A tryptophan, with its broad double ring, lies among leucines and small polar residues on the helical surface where this binder is modelled to sit. The target is a Sel1 domain and tetratricopeptide repeat-containing protein from Psychromonas, possibly just one domain of it, and the binder is an 85-residue minibinder. Every structure and every change in binding here comes from computation, not experiment.

Target sequence: MNKPIFFVLLCLCISFAESGEQVKIDTLSAEYGDAASQHNLGVMYMMGNGIPQSYPLALKWFSKAAKQGLASAQVNLGSMYKESLGVTQNNAEAFIWYQKAALQGHAAGQNNLALMYMLGLGVTPNPIEASRWWLKAAQQGHVSAQLSLGTLYELGLGVPKNSDEAIKWWRKAAMQGDSSAKKQLSSVGGVTK

Starting binder: MKKKKGKEFKKLIKLMEKEIKEKGKVDDAKEVIELLIEAFKEVALGDSSKEQEEFIKFVKKNKDKFSPEVRRAIKAYLSIFGIDL

This is the structural model for those sequences.
Amino acid sequence: MNKPIFFVLLCLCISFAESGEQVKIDTLSAEYGDAASQHNLGVMYMMGNGIPQSYPLALKWFSKAAKQGLASAQVNLGSMYKESLGVTQNNAEAFIWYQKAALQGHAAGQNNLALMYMLGLGVTPNPIEASRWWLKAAQQGHVSAQLSLGTLYELGLGVPKNSDEAIKWWRKAAMQGDSSAKKQLSSVGGVTK
Amino acid sequence: MKKKKGKEFKKLIKLMEKEIKEKGKVDDAKEVIELLIEAFKEVALGDSSKEQEEFIKFVKKNKDKFSPEVRRAIKAYLSIFGIDL
């Protein structure tokens, strides 16, 4: 499982119901047009939870839910384009879907959009826009965004360099258990001695 | 993508080796960050773990050759990707 990337599918829900009956219920509701059921079915196909894994079917159901405006499905669809899951990799499509989710205030969408701006994936690189979107996600408590925003302040990327501000954001991430933020804080403390 | 099987990580190592050989140190944090950004575009695609490990090993081996500013920059940037030096 390739998992160390910031484009991790944030909205992969761990299903508590794995019975064939639950799969049938979600399938019927999804075909009826219920966006939440479409998203859940997409997750089931993505994970192979209760049904055989299928990236093409996950893509189909995420696409239906995303077109209905469900932000979690928009994030997952964007990630499928970014990671080439069931579809040819397409950073421009990933950027568009992350942007739609981010504009709805979805923290994972905002985090992923910020990374697209920072790295210039599907968009011209723009550290200033990356900092703005990571700030929005970080203010919602998104731990990876808090870590990343602290790093931007430490390095002066898209914002003026400010180690005190970096420490403030890294502390928030560390309080949520982020081990990378804890290590950054230890390193800064050692340097200031 | 396919022609970028860790090519950016190898380019970064080669630049650092050259600066160590010529100047005895790596002290341009902005240049290092720019090269790190290019190298880590491929990390999100999961196709450069061996070359990434080689870079991490290189950084650990040559720690004393990096200015404090460069060391902090590398450490902070790598933390975005869950890599703790």

The binder faces the target mainly with its second and fourth helices. Each round makes one substitution in the running best, which at first is the starting design.

What happens with D to E at binder position 84, where the loop aspartate hydrogen-bonds to target S180 and forms a salt bridge with K183? Predicted binding stays about the same, and the substitution is dropped. Glutamate keeps both interactions, which suggests that the loop can absorb a longer side chain.

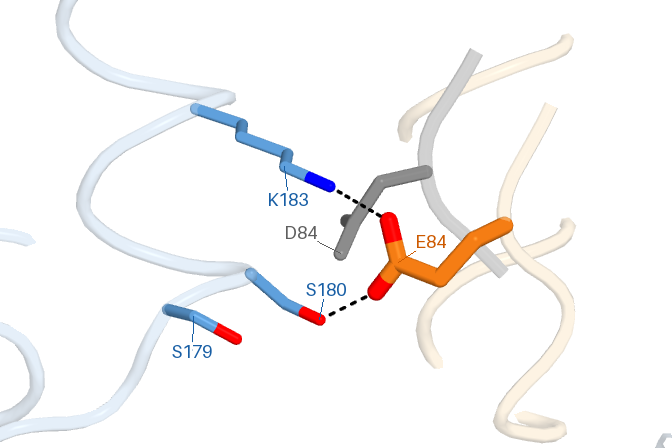
D to E at position 84 near target S179, S180 and K183, with the old side chain gray, the new one orange and the target's residues blue. Here and below, any dashes link polar atoms that lie close in one sampled model; some don't hold up in repeat predictions, and the text doesn't count them.

How does the design take S to K at position 79, where the fourth-helix serine rests against target Q184? The substitution is computed to be strongly unfavorable and is discarded. No reliable bound arrangement emerges, perhaps because a long, charged lysine cannot fit where serine did.

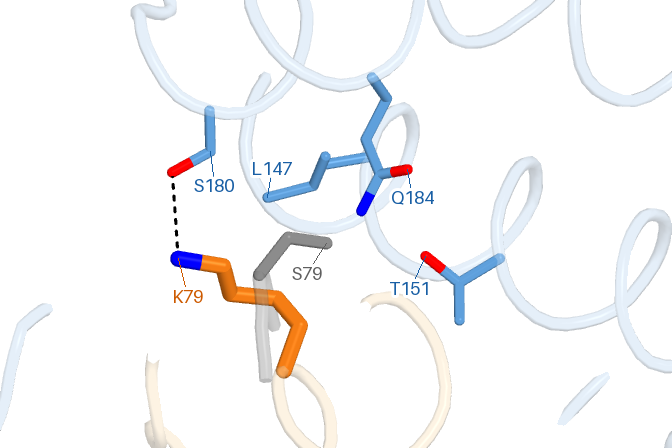
S to K at position 79, with target L147, T151, S180 and Q184.

What of F to L at position 40, a second-helix residue that only grazes target L119? This is predicted to weaken binding, so phenylalanine stays. The model can no longer place the binder with confidence. With so little direct contact at stake, the branched leucine may be disturbing the binder's own packing.

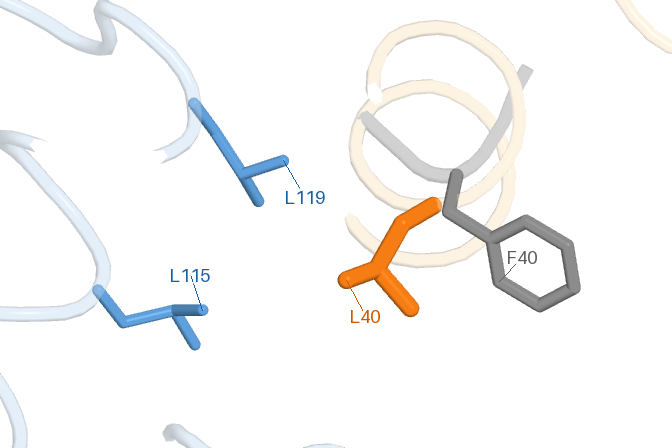
F to L at position 40, laid onto the earlier design's pose, with target L115 and L119.

And D to L at position 84, which puts a hydrocarbon in place of the acid that pairs with target S180 and K183? Computed binding hardly moves, and aspartate remains. Leucine loses the hydrogen bond and salt bridge but still lies against both residues. Those polar interactions apparently add little, as is common where water competes for them.

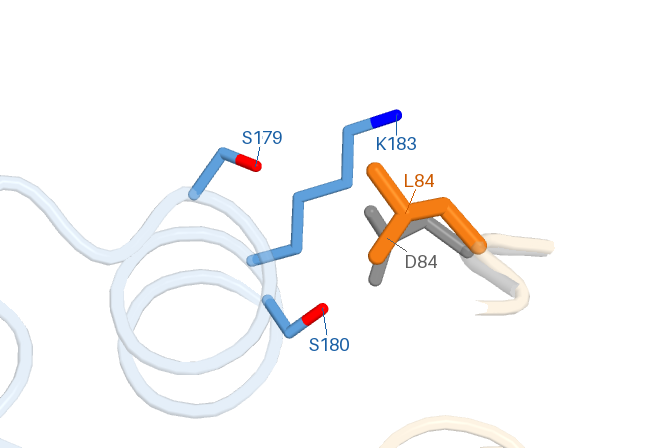
D to L at position 84, with target S179, S180 and K183.

What follows from F to I at position 81, where the fourth-helix ring has no consistent contact with the target? The substitution is predicted to weaken binding greatly and is set aside. The complex becomes uncertain, which the contacts do not explain. The ring may support the binder's shape in a way that isoleucine cannot.

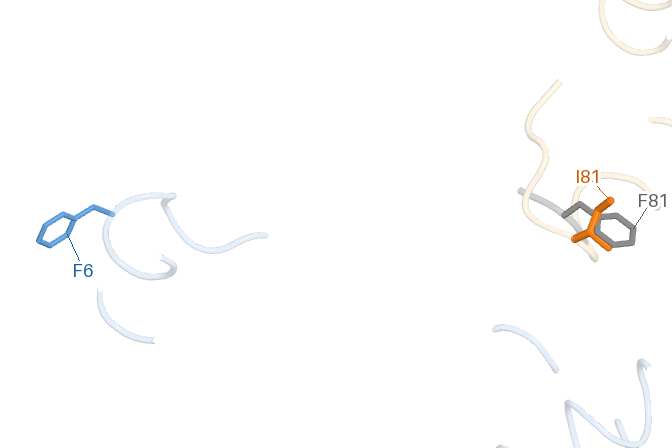
F to I at position 81, with target F6.

How about L to F at position 45, where the second-helix leucine just brushes target Q89? The prediction is essentially unchanged, and leucine is retained. The ring settles against Q89, while binder A76 loses touch with target L155. Extra hydrophobic bulk seems to bring no net gain here.

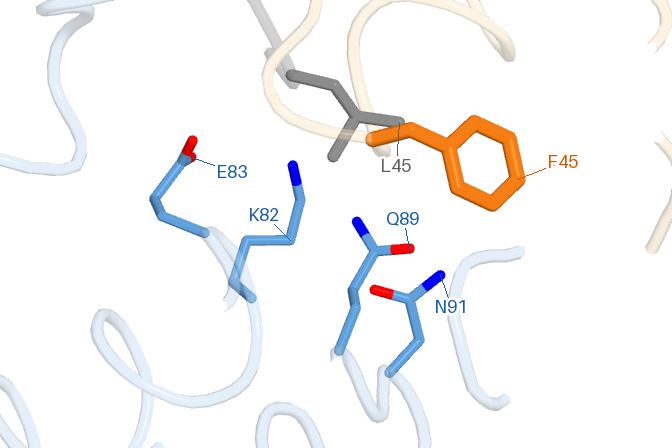
L to F at position 45, with target K82, E83, Q89 and N91.

What does E to D at position 69 do, shortening a fourth-helix acid that has no stable partner on the target? It is computed to be neutral and is not kept. Aspartate finds no partner either, so similar charge without contact plausibly gives a similar result.

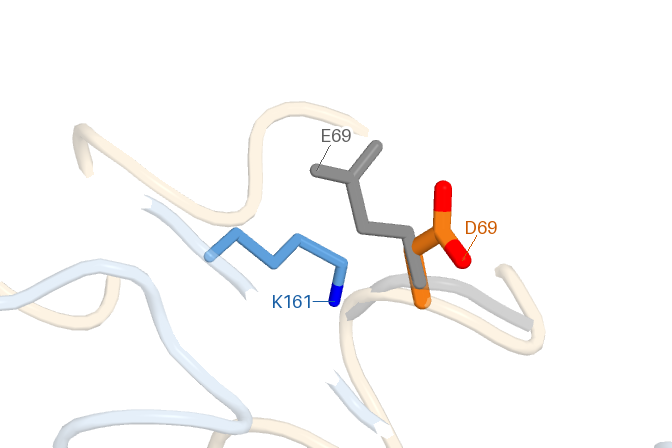
E to D at position 69, with target K161.

What comes of S to E at position 49, a third-helix site that also lacks steady contact with the target? This is predicted to strengthen binding, and it becomes the running best. Glutamate makes no lasting contact itself. Elsewhere, binder I37 and Y77 gain contact with target L157 and binder A44 with target L121, while binder A76 leaves L155. The effect may be indirect, through a steadier helix, but the same shifts appeared in neutral rounds and cannot explain it alone.

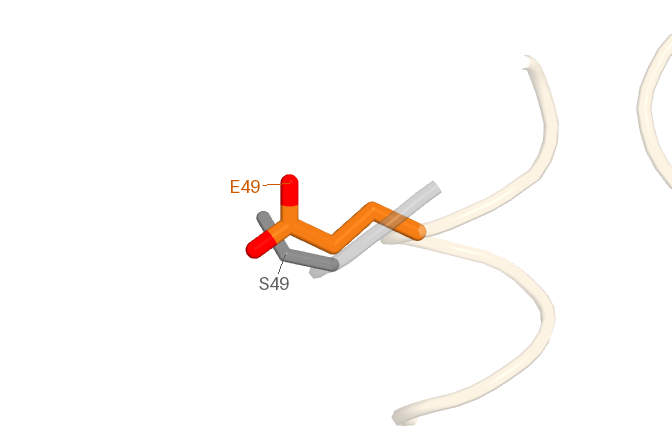
S to E at position 49, with no target residue close enough to draw.

With E49 in place, how does A to K at position 76 fare, where the alanine's backbone hydrogen-bonds to target T151? It is computed to be highly unfavorable, and alanine stays. The binder has no dependable placement. A backbone bond requires the fourth helix to approach closely, probably leaving no room for lysine.

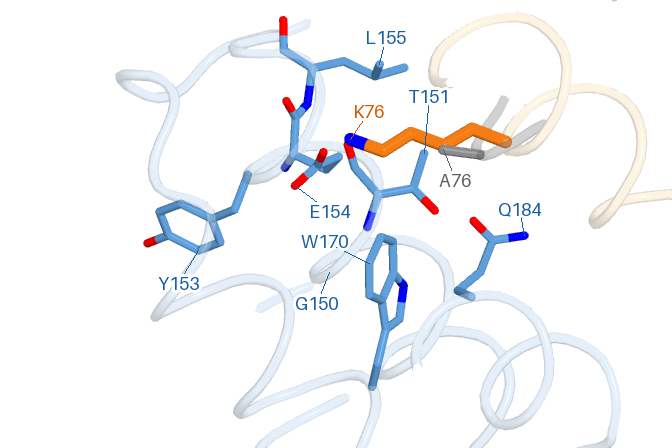
A to K at position 76, laid onto the earlier design's pose, with target T151, E154, L155, W170 and Q184 among the residues drawn.

What about F to Y at position 81, whose ring lies against target L115 and L119 in the running best? The added hydroxyl is predicted to weaken binding sharply and is not carried forward. No convincing complex forms, possibly because a polar group is costly to bury among leucines. Together with the isoleucine result, this suggests a need for both a ring's shape and a nonpolar tip.

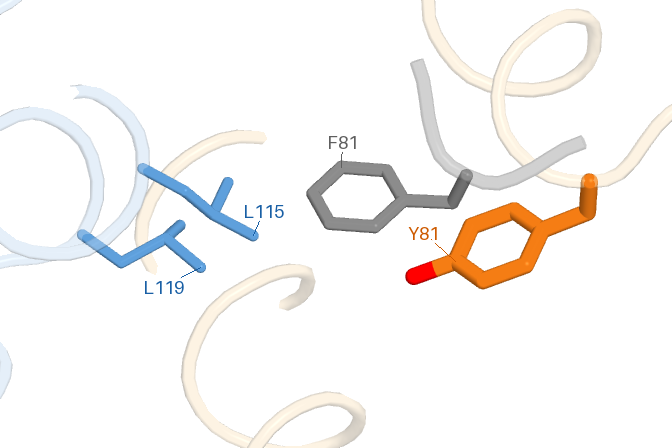
F to Y at position 81, laid onto the earlier design's pose, with target L115 and L119.

What is the effect of I to V at position 80, trimming a carbon from the side chain that meets target S148 and T151? The computed effect is very unfavorable, so isoleucine remains. The model loses confidence in how the proteins meet. Isoleucine probably fills the space beside these small residues, where valine would leave a gap.

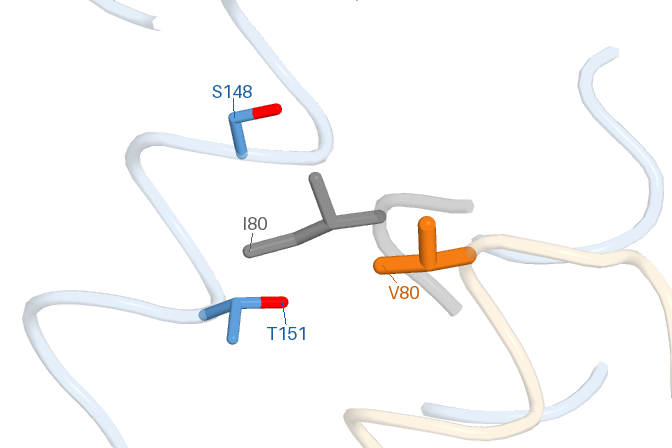
I to V at position 80, laid onto the earlier design's pose, with target S148 and T151.

How does A to I at position 44 turn out, where the second-helix alanine touches target L119 and L121? It is predicted to weaken binding and is dropped. Isoleucine reaches the same leucines, but binder Y77 loses contact with target L157. The extra bulk may shift the binder without winning a new partner.

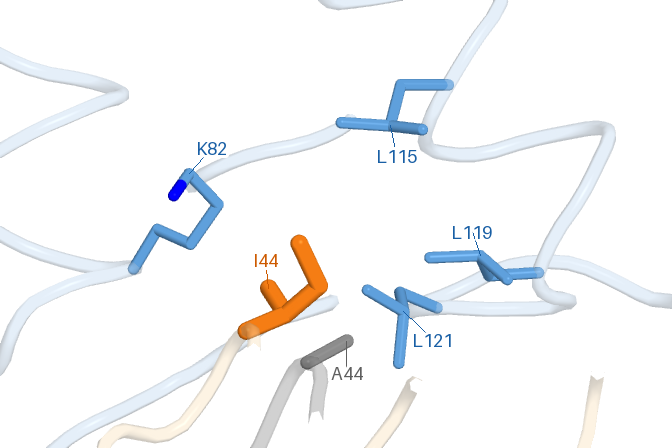
A to I at position 44, with target K82, L115, L119 and L121.

What happens with F to M at position 40, where the ring still only skims target L119? This substitution is computed to be favorable and joins E49 in the running best. Methionine touches L119 just as lightly, so the contacts offer no explanation. Its flexible, unbranched chain may suit the binder's packing better than either phenylalanine or leucine.

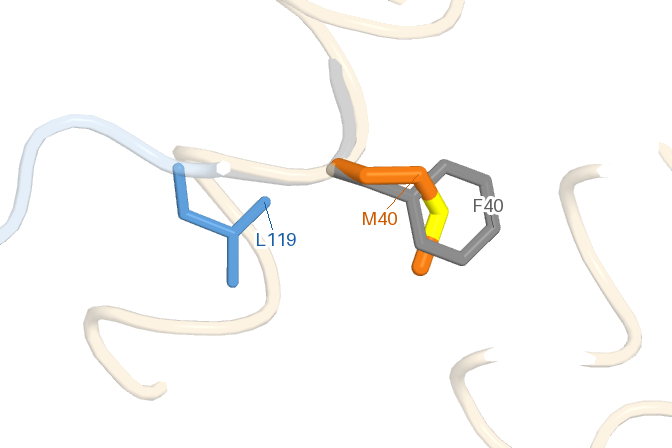
F to M at position 40, with target L119.

And V to L at position 43, a second-helix valine with no regular contact on the target? Leucine is predicted to strengthen binding and is carried forward. It reaches F6 in the target's hydrophobic N-terminal stretch. That contact may help, though leucine also favors a helix more than valine does, and this round cannot separate the two effects.

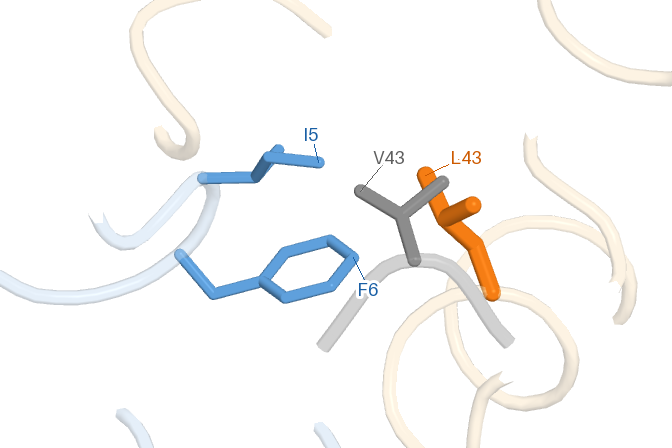
V to L at position 43, with target I5 and F6.

What does a charge reversal do, K to E at position 41, where the lysine lies along target L119 and P125? Predicted binding is about level, and lysine stays. Glutamate meets the same residues, and binder L43 picks up target I5. These nonpolar neighbors presumably use the side chain's carbon stem, whatever the charge at its end.

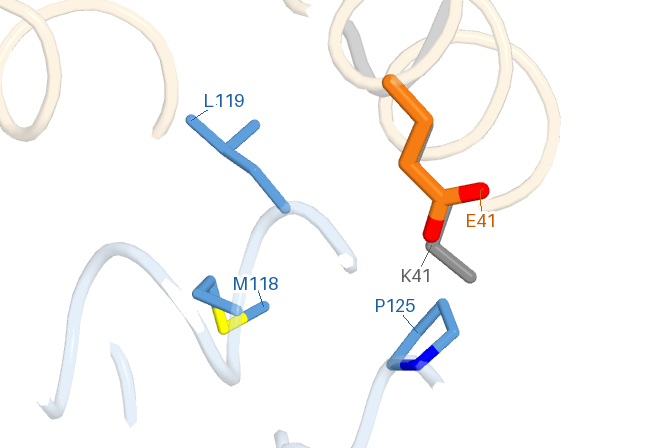
K to E at position 41, with target M118, L119 and P125.

What follows from Y to Q at position 77, where the fourth-helix tyrosine leans on target L155 and L157? The substitution is computed to be severely unfavorable and is discarded. The binder's position becomes unresolved. A narrow, polar glutamine likely cannot cover these leucines as an aromatic ring does.

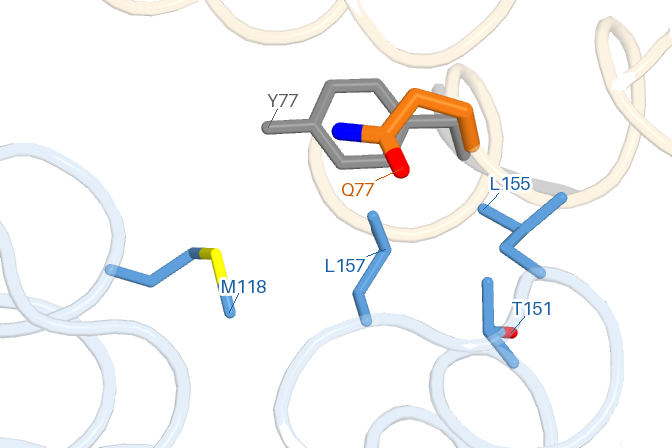
Y to Q at position 77, with target M118, T151, L155 and L157.

How does L to R at position 45 fare, now that the leucine rests on target L121? Arginine is predicted to strengthen binding and enters the running best. It gives up the L121 contact and hydrogen-bonds to the backbone of target G120. Loops often expose backbone carbonyls to a long donor, an opportunity that neither leucine nor the earlier phenylalanine could use.

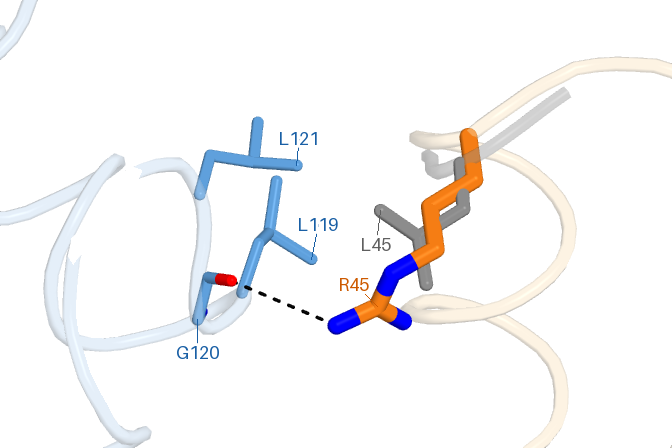
L to R at position 45, with target L119, G120 and L121.

That design is the best overall, carrying M40, L43, R45 and E49. It is predicted to bind far better than the starting design, with a confidently modelled interface.

Final binder: MKKKKGKEFKKLIKLMEKEIKEKGKVDDAKEVIELLIEAMKELARGDSEKEQEEFIKFVKKNKDKFSPEVRRAIKAYLSIFGIDL

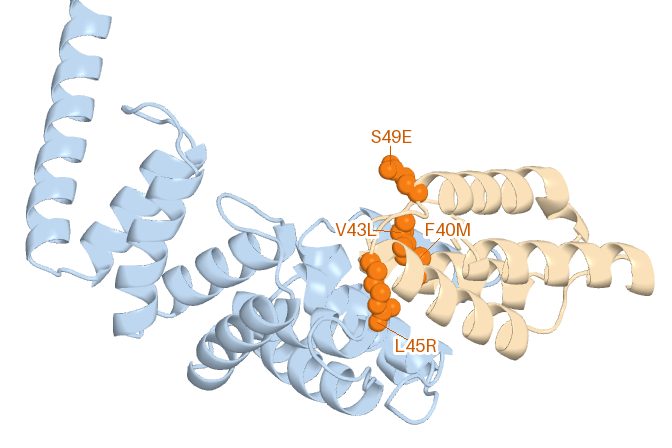
The whole final complex, with the target pale blue, the binder pale orange and the side chains that differ from the start as orange spheres.

The predictions favor a closely fitted fourth helix at the heart of this interface. Binder Y77 lays a ring over target M118, L155 and L157, binder I80 fills the space by target W134, S148 and T151, and binder F81 covers target L115 and L119. Small residues are preferred at binder positions 76 and 79, with the backbone of 76 bonding to target T151.

Along the binder's second helix, the predictions favor alanine at 44 against target L119 and L121, and arginine at 45 reaching the backbone of target G120. Methionine at 40, leucine at 43 and the third helix's glutamate at 49 are also preferred, possibly for their effects on the binder itself. Charge appears to matter little at 41 and 84, and acid length little at 69. The substitutions they disfavor are lysine at 76 or 79, glutamine at 77, valine at 80, isoleucine or tyrosine at 81, leucine at 40 and a bulky isoleucine at 44.